# Redesigning a minibinder against a pentatricopeptide repeat protein

Our target was a pentatricopeptide repeat-containing protein from Rotaria magnacalcarata.

Target sequence: MPTKVLDLYDKMEIEPNAATLSILFSASAQIRNDRAKTIGKRLLGKMINYDQKNIAVFNSAIHMLMRFLDVKGAEDVFDLIKEKDIYSYGAMIKGYNDNGKYEKALNLYENMNVKPDAIIYELIFNSCAQLSNNRAKIIEQLRYFPREFQ

Starting minibinder: MKKLVKEIQGVILLVELLLIIMEDDADVYIAKQDTEQALKEGKKLKKRVSDPRIKELIDRLAEEIKKAFKEYVKNGPNFPKEEILEILKELEKV

Predicted structure:
């Protein structure tokens, strides 16, 4: 099934639009084999031609790079995004957790400039569970006793 | 028109890719983003179509995608997709 997606891409004669490119990054991330990594690298080259308003493309690239264990590459793409959205932070925080970078996940959460949602809190809760330190305990308490952030 | 047929095929491809992504334990945030992108492309297509049968298929597709994503979040990849596949088959006949 996932290799069917890569076969479709190899046979495409037209340039993907932003939505298709985003979903192709997601599919490459899911497959993770050498072929997927080769295709994903080619897709990254196409990404730089997309307008910043196509944030979904960059968010999906972050997701793919994190699944390829390329944390630095994901950070570089994240830094390219001028106005990050909730999906940008979600991809980074999930990716940090998956790569064992729990402190980086918490640092990013504490510096988010968009309002976290329930999914972000769930991801951070997992980061905190892995760290078991005083900082993580304080962050977990913020989830249980939400206050205006000031 | 040939352009409209290509746009319909593009939406079919997006939905097929979305179903493949949600067959596994994917990142919920990316699956949510991908779902929203697919719904947005369907809406764009609906505005370009005059045939009421095709408009109705697009509306049904949107509702079934929303239901599938809700089930995916709740219960993982074990979501209902038979209705989606039937709608895609009907769209292919155009």
């Amino acid at each position: 099934m996932p290799t069917k997606v890569l076969d479709l891409y190899d046979k495409m004669e037209i340039e993907p639009n932003a939505a298709t490119l985003s979903i192709l990054f997601s599919a490459s991330a899911q497959i993770r084999n050498d072929r997927a990594k080769t295709i994903g690298k080619r897709l990254l080259g196409k990404m730089i031609n997309y307008d910043q308003k196509n944030i979904a493309v960059f968010n999906s690239a972050i997701h793919m790079l994190m699944r390829f264990l390329d944390v630095k590459g994901a950070e570089d793409v994240f830094d390219l995004i001028k106005e990050k959205d909730i999906y940008s932070y979600g991809a980074m925080i999930k990716g940090y957790n998956d790569n064992g970078k729990y402190e980086k996940a918490l640092n990013l959460y504490e510096n988010m400039n968009v309002k976290p949602d329930a999914i972000i809190y769930e991801l951070i809760f997992n980061s905190c569970a892995q760290l078991s330190n005083n900082r993580a305990k304080i962050i977990e308490q913020l989830r249980y006793f939400p206050r205006e952030f000031q | 028109m040939k352009k409209l047929v290509k746009e319909i095929q593009g939406v079919i491809l997006l939905v097929e890719l979305l179903l493949i992504i949600m067959e596994d334990d994917a990142d919920v945030y990316i699956a949510k983003q991908d779902t929203e992108q697919a719904l947005k492309e369907g809406k764009k297509l609906k505005k370009r179509v005059s045939d009421p049968r095709i408009k109705e298929l697009i509306d049904r597709l949107a509702e079934e995608i929303k239901k599938a994503f809700k089930e995916y979040v709740k219960n993982g990849p074990n979501f209902p997709k038979e209705e989606i596949l039937e709608i895609l088959k009907e769209l292919e006949k155009v």

Every structure and binding effect I describe was predicted, and none was measured.

## 1. L14E+I30Q

We began with two greasy binder residues. L14, in helix 1, rested against the target's A19, T20 and I23, while I30, in helix 2, leaned on the target's H63. Given L14E+I30Q, the model expected improved binding, and this became the working design.

E14 hydrogen-bonded to target T20, and binder Q30 to target S26 and S60. The backbone of binder A26 also bonded to target K94. Supplying partners for the target's hydroxyl groups may have helped, but we could not yet credit either change.

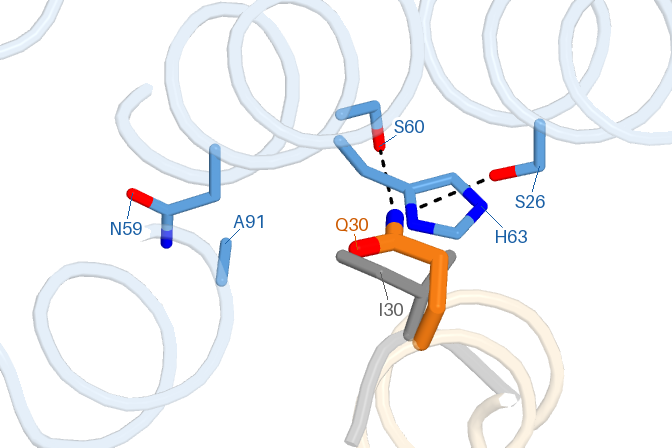
I30Q, with the old side chain in gray, the new one in orange, and target residues including S26, S60 and H63 in blue. Each close-up shows one of several predicted models, with close polar atoms joined by dashes; a bond that most other predictions lack is treated as absent in the text.

## 2. E14L+D27F

Binder E14 held that bond to target T20, and D27, in the binder's loop, bonded to target H63 and touched K94. Against the working design, E14L+D27F was predicted to make a far poorer binder, and it was dropped.

L14 found no lasting partner, while F27 lay against target A29, Q30 and H63. Both side chains had given up hydrogen bonds, and either loss could have mattered.

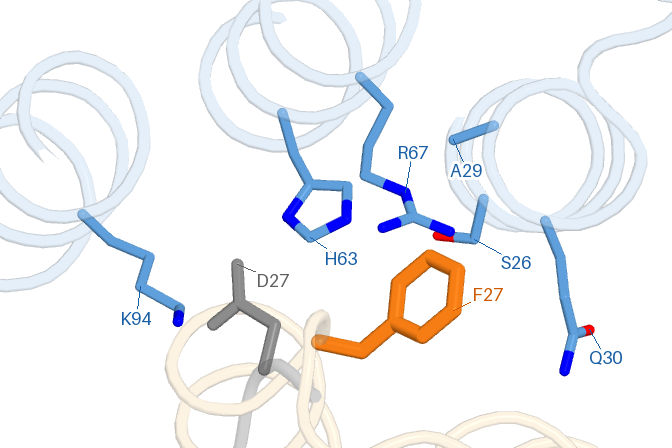
D27F beside target A29, Q30, H63 and K94.

## 3. Q9K+E41M

Q9, in the binder's first helix, had no regular contact with the target. E41, in the second, bonded to target N17 and touched A19. Q9K+E41M severely compromised predicted affinity, so we kept neither change.

The model could not place this binder reliably, leaving no new contacts to inspect. My guess was the loss of the N17 bond or the shift toward positive charge.

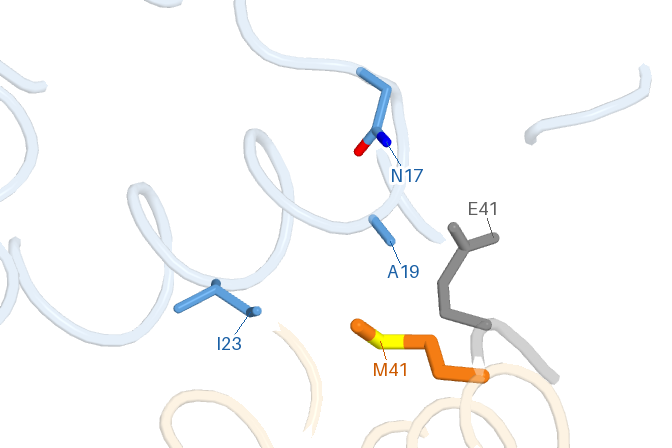
E41M with target N17, A19 and I23.

## 4. Q30Y+K32W

Next came two aromatic rings in helix 2, where binder Q30 bonded to target S26 and S60, and binder K32 lay against target Y87. Given this pair, the model expected greatly diminished binding, and the working design stood.

Again, no trustworthy arrangement of the complex emerged. The rings may have been too bulky for this face of the helix.

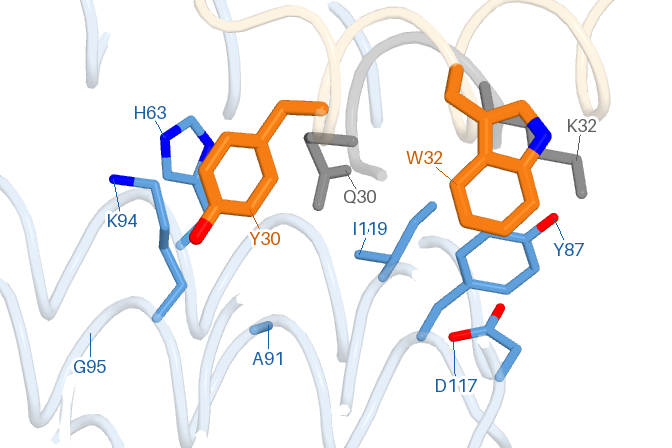
Q30Y+K32W among target H63, Y87, K94 and I119.

## 5. Q30L+E36Y

This design replaced binder Q30, the partner of target S26 and S60, along with E36 in the same helix, which bonded to target Y87. The pair was predicted to leave a much weaker binder, and we set it aside.

L30 still touched target S26, S60 and H63, but its side chain could not hydrogen-bond, and Y36 made no persistent contact. Lost polar bonds were a possible cause, though leucine's shape or tyrosine's bulk could also have mattered.

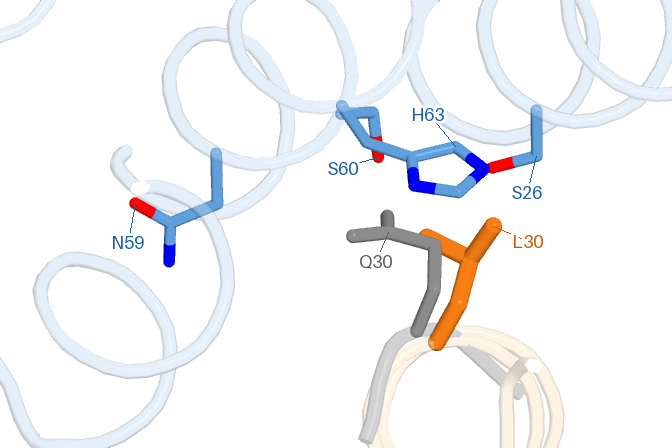
Q30L near target S26, N59, S60 and H63.

## 6. K6L

Here we had a single change, early in helix 1, where binder K6 touched target I14. K6L lowered the computed affinity and was not kept.

The leucine did not maintain that contact. Perhaps lysine's longer reach, or its positive charge near target E13, suited the spot better.

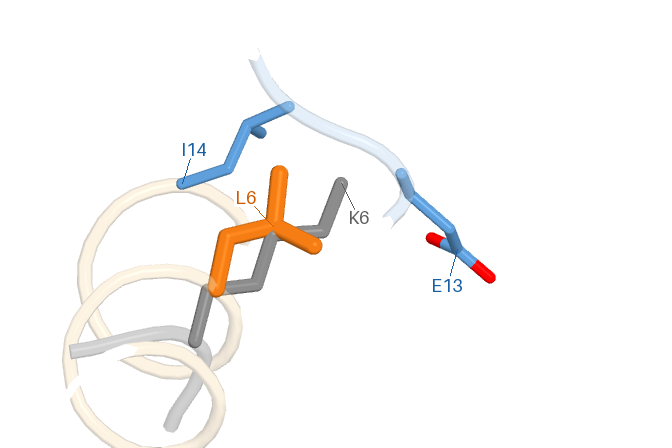
K6L alongside target E13 and I14.

## 7. L13S+E16D

Further along helix 1, binder L13 sat against target M12, and binder E16 just grazed target L8. With L13S+E16D, the model expected sharply diminished binding, so the working design stayed.

Neither shorter side chain held on to the target, and binder E14 shifted from target I23 toward N17. I suspected the loss of leucine's hydrophobic packing, although serine and aspartate are also poorer helix formers than the residues they replaced.

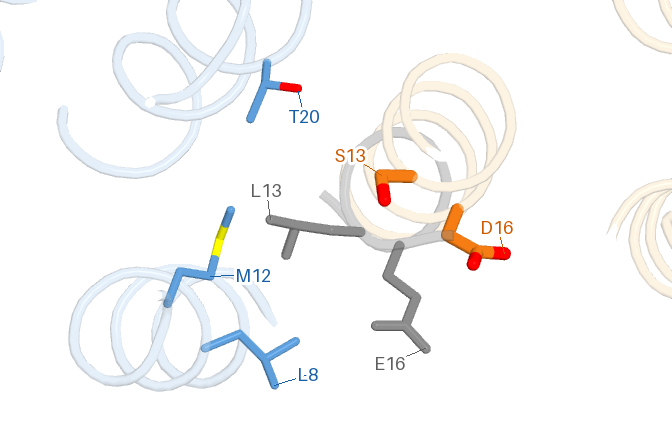
L13S+E16D with target L8, M12 and T20.

## 8. E23L+D24H

In the binder's loop, the acidic residues E23 and D24 each brushed target Q30. Against the working design, E23L+D24H was predicted to give a poorer binder, and it went no further.

H24 reached target M1 and P2, and its backbone bonded to target Q30, but L23 had no stable partner. Elsewhere, hydrogen bonds to target K94 and N17 disappeared. The new contacts apparently did not repay those losses.

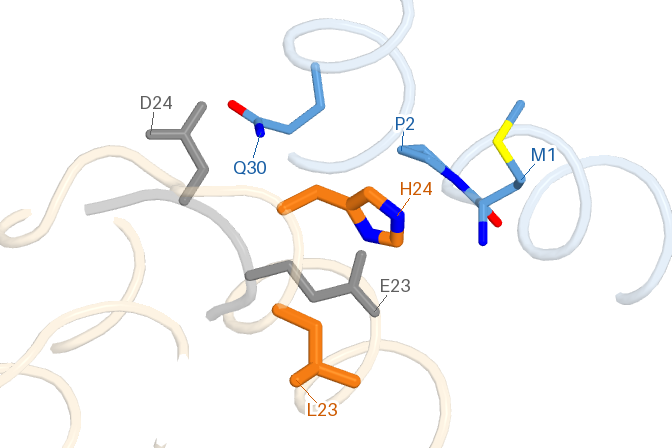
E23L+D24H near target M1, P2 and Q30.

## 9. A26V+Q33E

Binder A26, in the loop, bonded through its backbone to target K94. Binder Q33, in helix 2, bonded to target N59, S60 and the backbone of A56. A26V+Q33E compromised modelled affinity, and we left both behind.

V26 only skimmed target R67 and K94. E33 kept just the N59 bond and sat near the target's negatively charged D85. Glutamate cannot donate hydrogen bonds as glutamine does, so lost bonds and repulsion were plausible causes, though valine may have contributed.

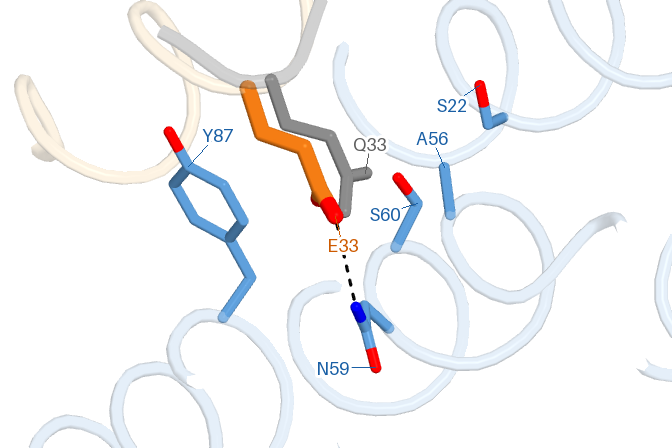
Q33E among target A56, N59, S60 and Y87.

## 10. Q37L

One turn along helix 2, binder Q37 rested on target A56. Given Q37L, the model expected stronger binding, and the change joined the working design.

L37 kept the contact with target A56 and added I23. Here the credit belonged to one change, and the likely reason was that leucine matched this nonpolar patch better than an amide did.

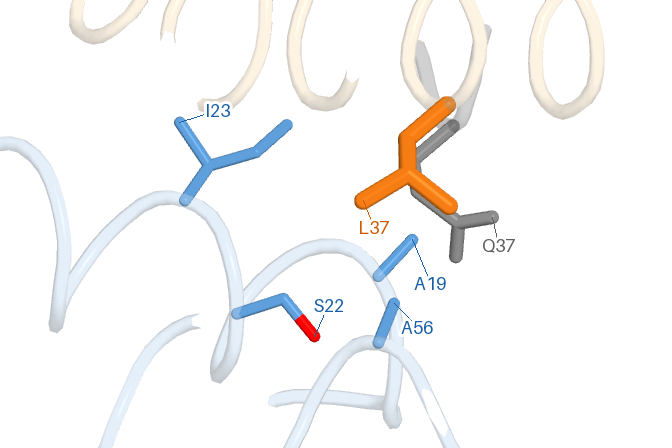
Q37L beside target A19, S22, I23 and A56.

## 11. A26G+E71Q

By now, binder A26 only lightly touched target R67 and K94, and E71, in the binder's third helix, had no consistent contact. A26G+E71Q was predicted to make a better binder, and both were carried forward.

G26 itself made only glancing contacts, and Q71 remained unengaged. But next to the glycine, binder D25 gained a hydrogen bond to target Q30 and a backbone bond to target R67. Glycine's flexibility may have let the loop settle, though E71Q was never tested separately.

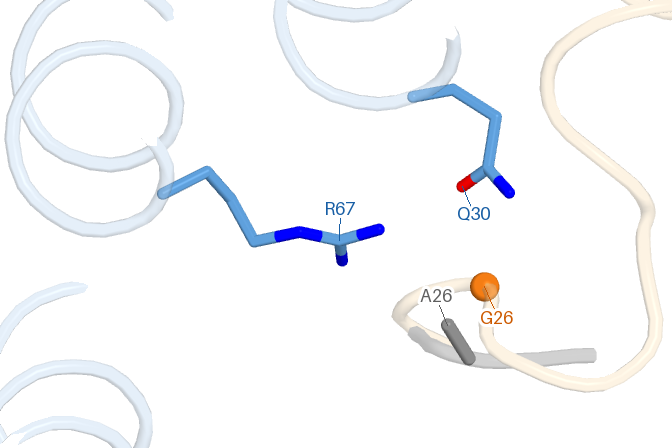
A26G with target Q30 and R67.

## 12. L17A

Binder L17, in helix 1, nestled among the target's V5, I23, L24 and A27. L17A reduced predicted affinity, so leucine stayed.

Alanine lost target L24 and scarcely reached the others. It probably left a hollow in this hydrophobic patch, which a new salt bridge from binder E16 to target K4 did not offset.

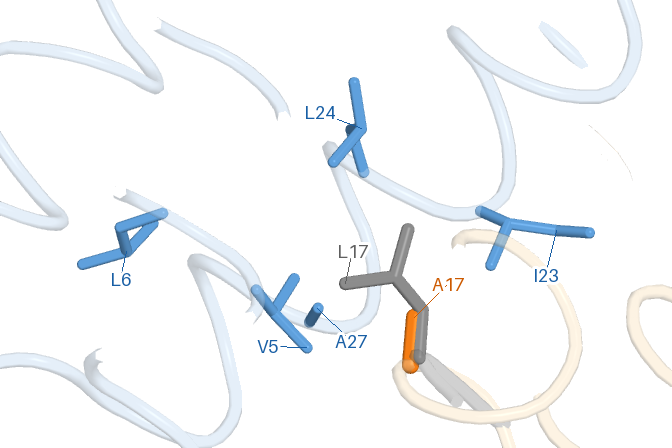
L17A among target V5, I23, L24 and A27.

## 13. E14L+Q30I

This design restored two starting residues, replacing binder E14, bonded to target T20, and binder Q30, bonded to target S26 and S60. Given both reversions, the model expected far weaker binding, and the working design was unchanged.

L14 lay against target A19, T20 and I23, and I30 against target H63, without those hydrogen bonds. Binder D25 also lost its bonds to the target. E14L had now appeared in two large predicted losses, which cast suspicion on it without isolating it.

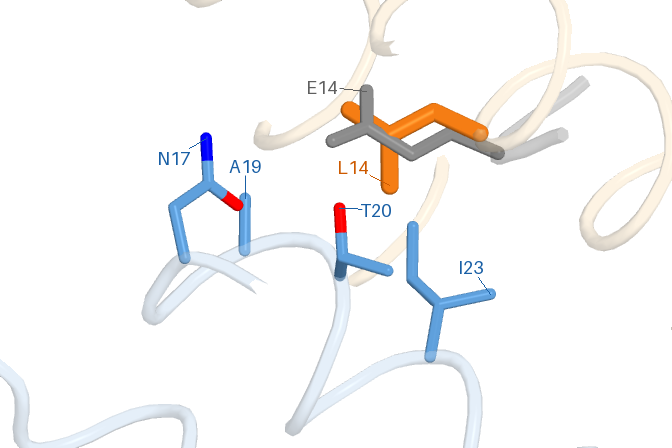
E14L near target N17, A19, T20 and I23.

## 14. D27F

Now D27F came alone, replacing the loop aspartate that bonded to target H63 and touched K94. It was predicted to leave the binder about as good as the working design, and it was not adopted.

The ring spread across target H63, G90, K94 and L123, but the H63 bond went, as did binder D25's bonds. Added packing seemed roughly to balance those losses. This also hinted that E14L was the larger problem in design 2, although the background differed.

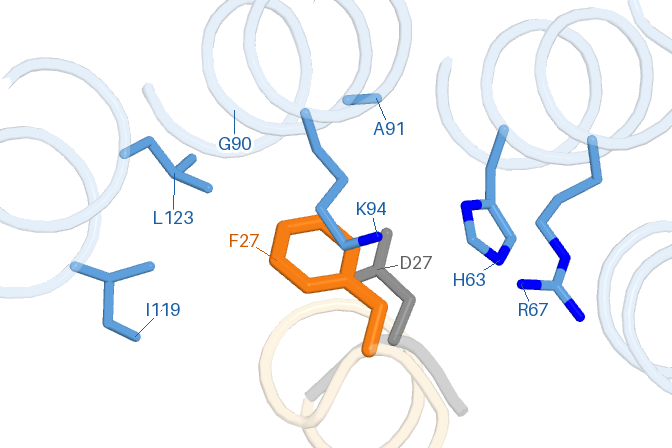
D27F among target H63, G90, K94 and L123.

## 15. I21R+A38D

Binder I21, in helix 1, pressed against target S26 and A27, while binder A38, in helix 2, just reached target I23. I21R+A38D badly compromised computed affinity and was discarded.

The model settled on no dependable complex, so contacts could not explain the result. Placing charges against a largely nonpolar surface was a likely cost.

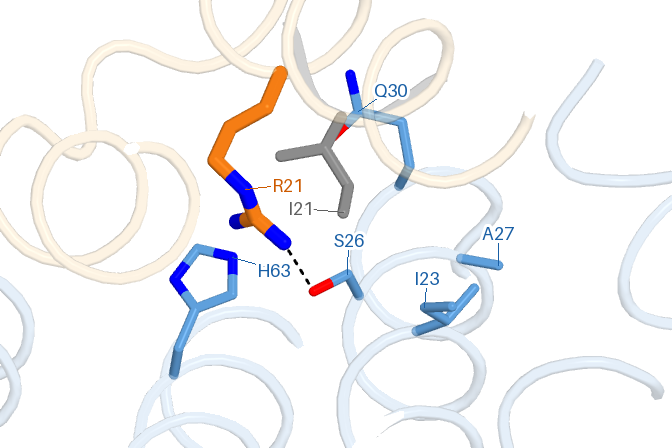
I21R beside target I23, S26, A27 and Q30.

## 16. D27F+Q30I

Two familiar changes came together here. Binder D27 bonded to target H63, and binder Q30 touched that histidine while bonding to target S26 and S60. Given D27F+Q30I, the model expected improved binding, and both entered the working design.

F27 covered target H63, G90, K94 and L123, with I30 also against H63. This time binder D25 kept its bonds, although binder E36 lost its bond to target Y87. Since D27F alone had changed little, isoleucine appeared to help in its company, perhaps by forming a shared nonpolar surface around the histidine.

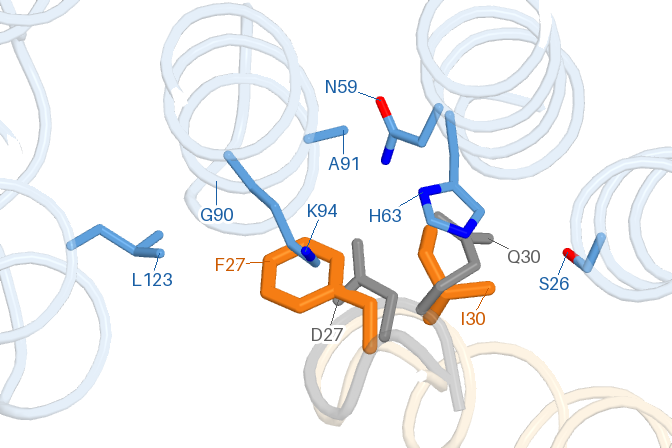
D27F+Q30I with target S26, H63, G90, K94 and L123.

## The final design

Design 16 was the best overall, with far better predicted binding than the start. It carried L14E+A26G+D27F+Q37L+E71Q, with position 30 back at isoleucine, and the model was confident in its interface.

Final sequence: MKKLVKEIQGVILEVELLLIIMEDDGFVYIAKQDTELALKEGKKLKKRVSDPRIKELIDRLAEEIKKAFKQYVKNGPNFPKEEILEILKELEKV

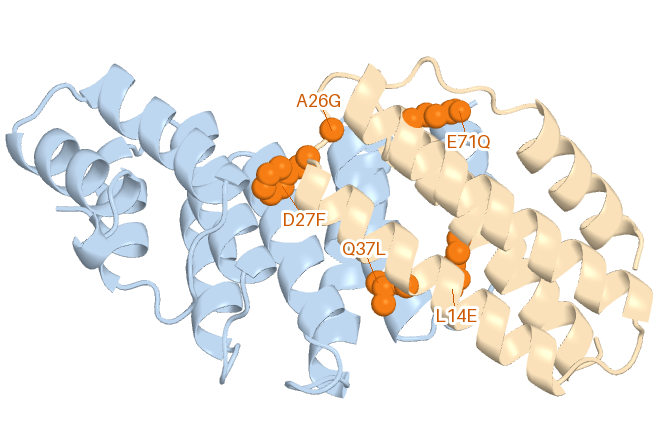
The final complex, with the target in pale blue, the binder in pale orange, and side chains that differ from the start as orange spheres.

## What the predictions favored

So what did this target want? The predictions favored substantial hydrophobic side chains at binder positions 13, 17, 20, 21 and 37, over the target surface around V5, I23, A27 and A56. Single changes supported L17 and L37 most directly. Around target H63, they favored binder F27 and I30 together, next to a loop containing glycine at 26. Binder Y29, never varied, lay against target Y87 and I119 and bonded to D117.

They also favored well-placed polar groups on the binder: glutamate at 14 for target T20, and glutamine at 33 for target N59 and S60. In the final model, binder D25 paired with target R67, binder D34 with target S26, and binder E41 with target N17.

The predictions argued against shrinking binder L17 or replacing K6 with leucine. With less certainty, because these changes came in pairs, they also discouraged shortening binder residues 13 and 16, adding charge at 21, 33 or 38, putting large rings at 30 and 32, and removing the acids at 14, 23, 24, 36 or 41. And they favored judging a change together with its neighbors, since D27F appeared in a large loss, a draw and a gain.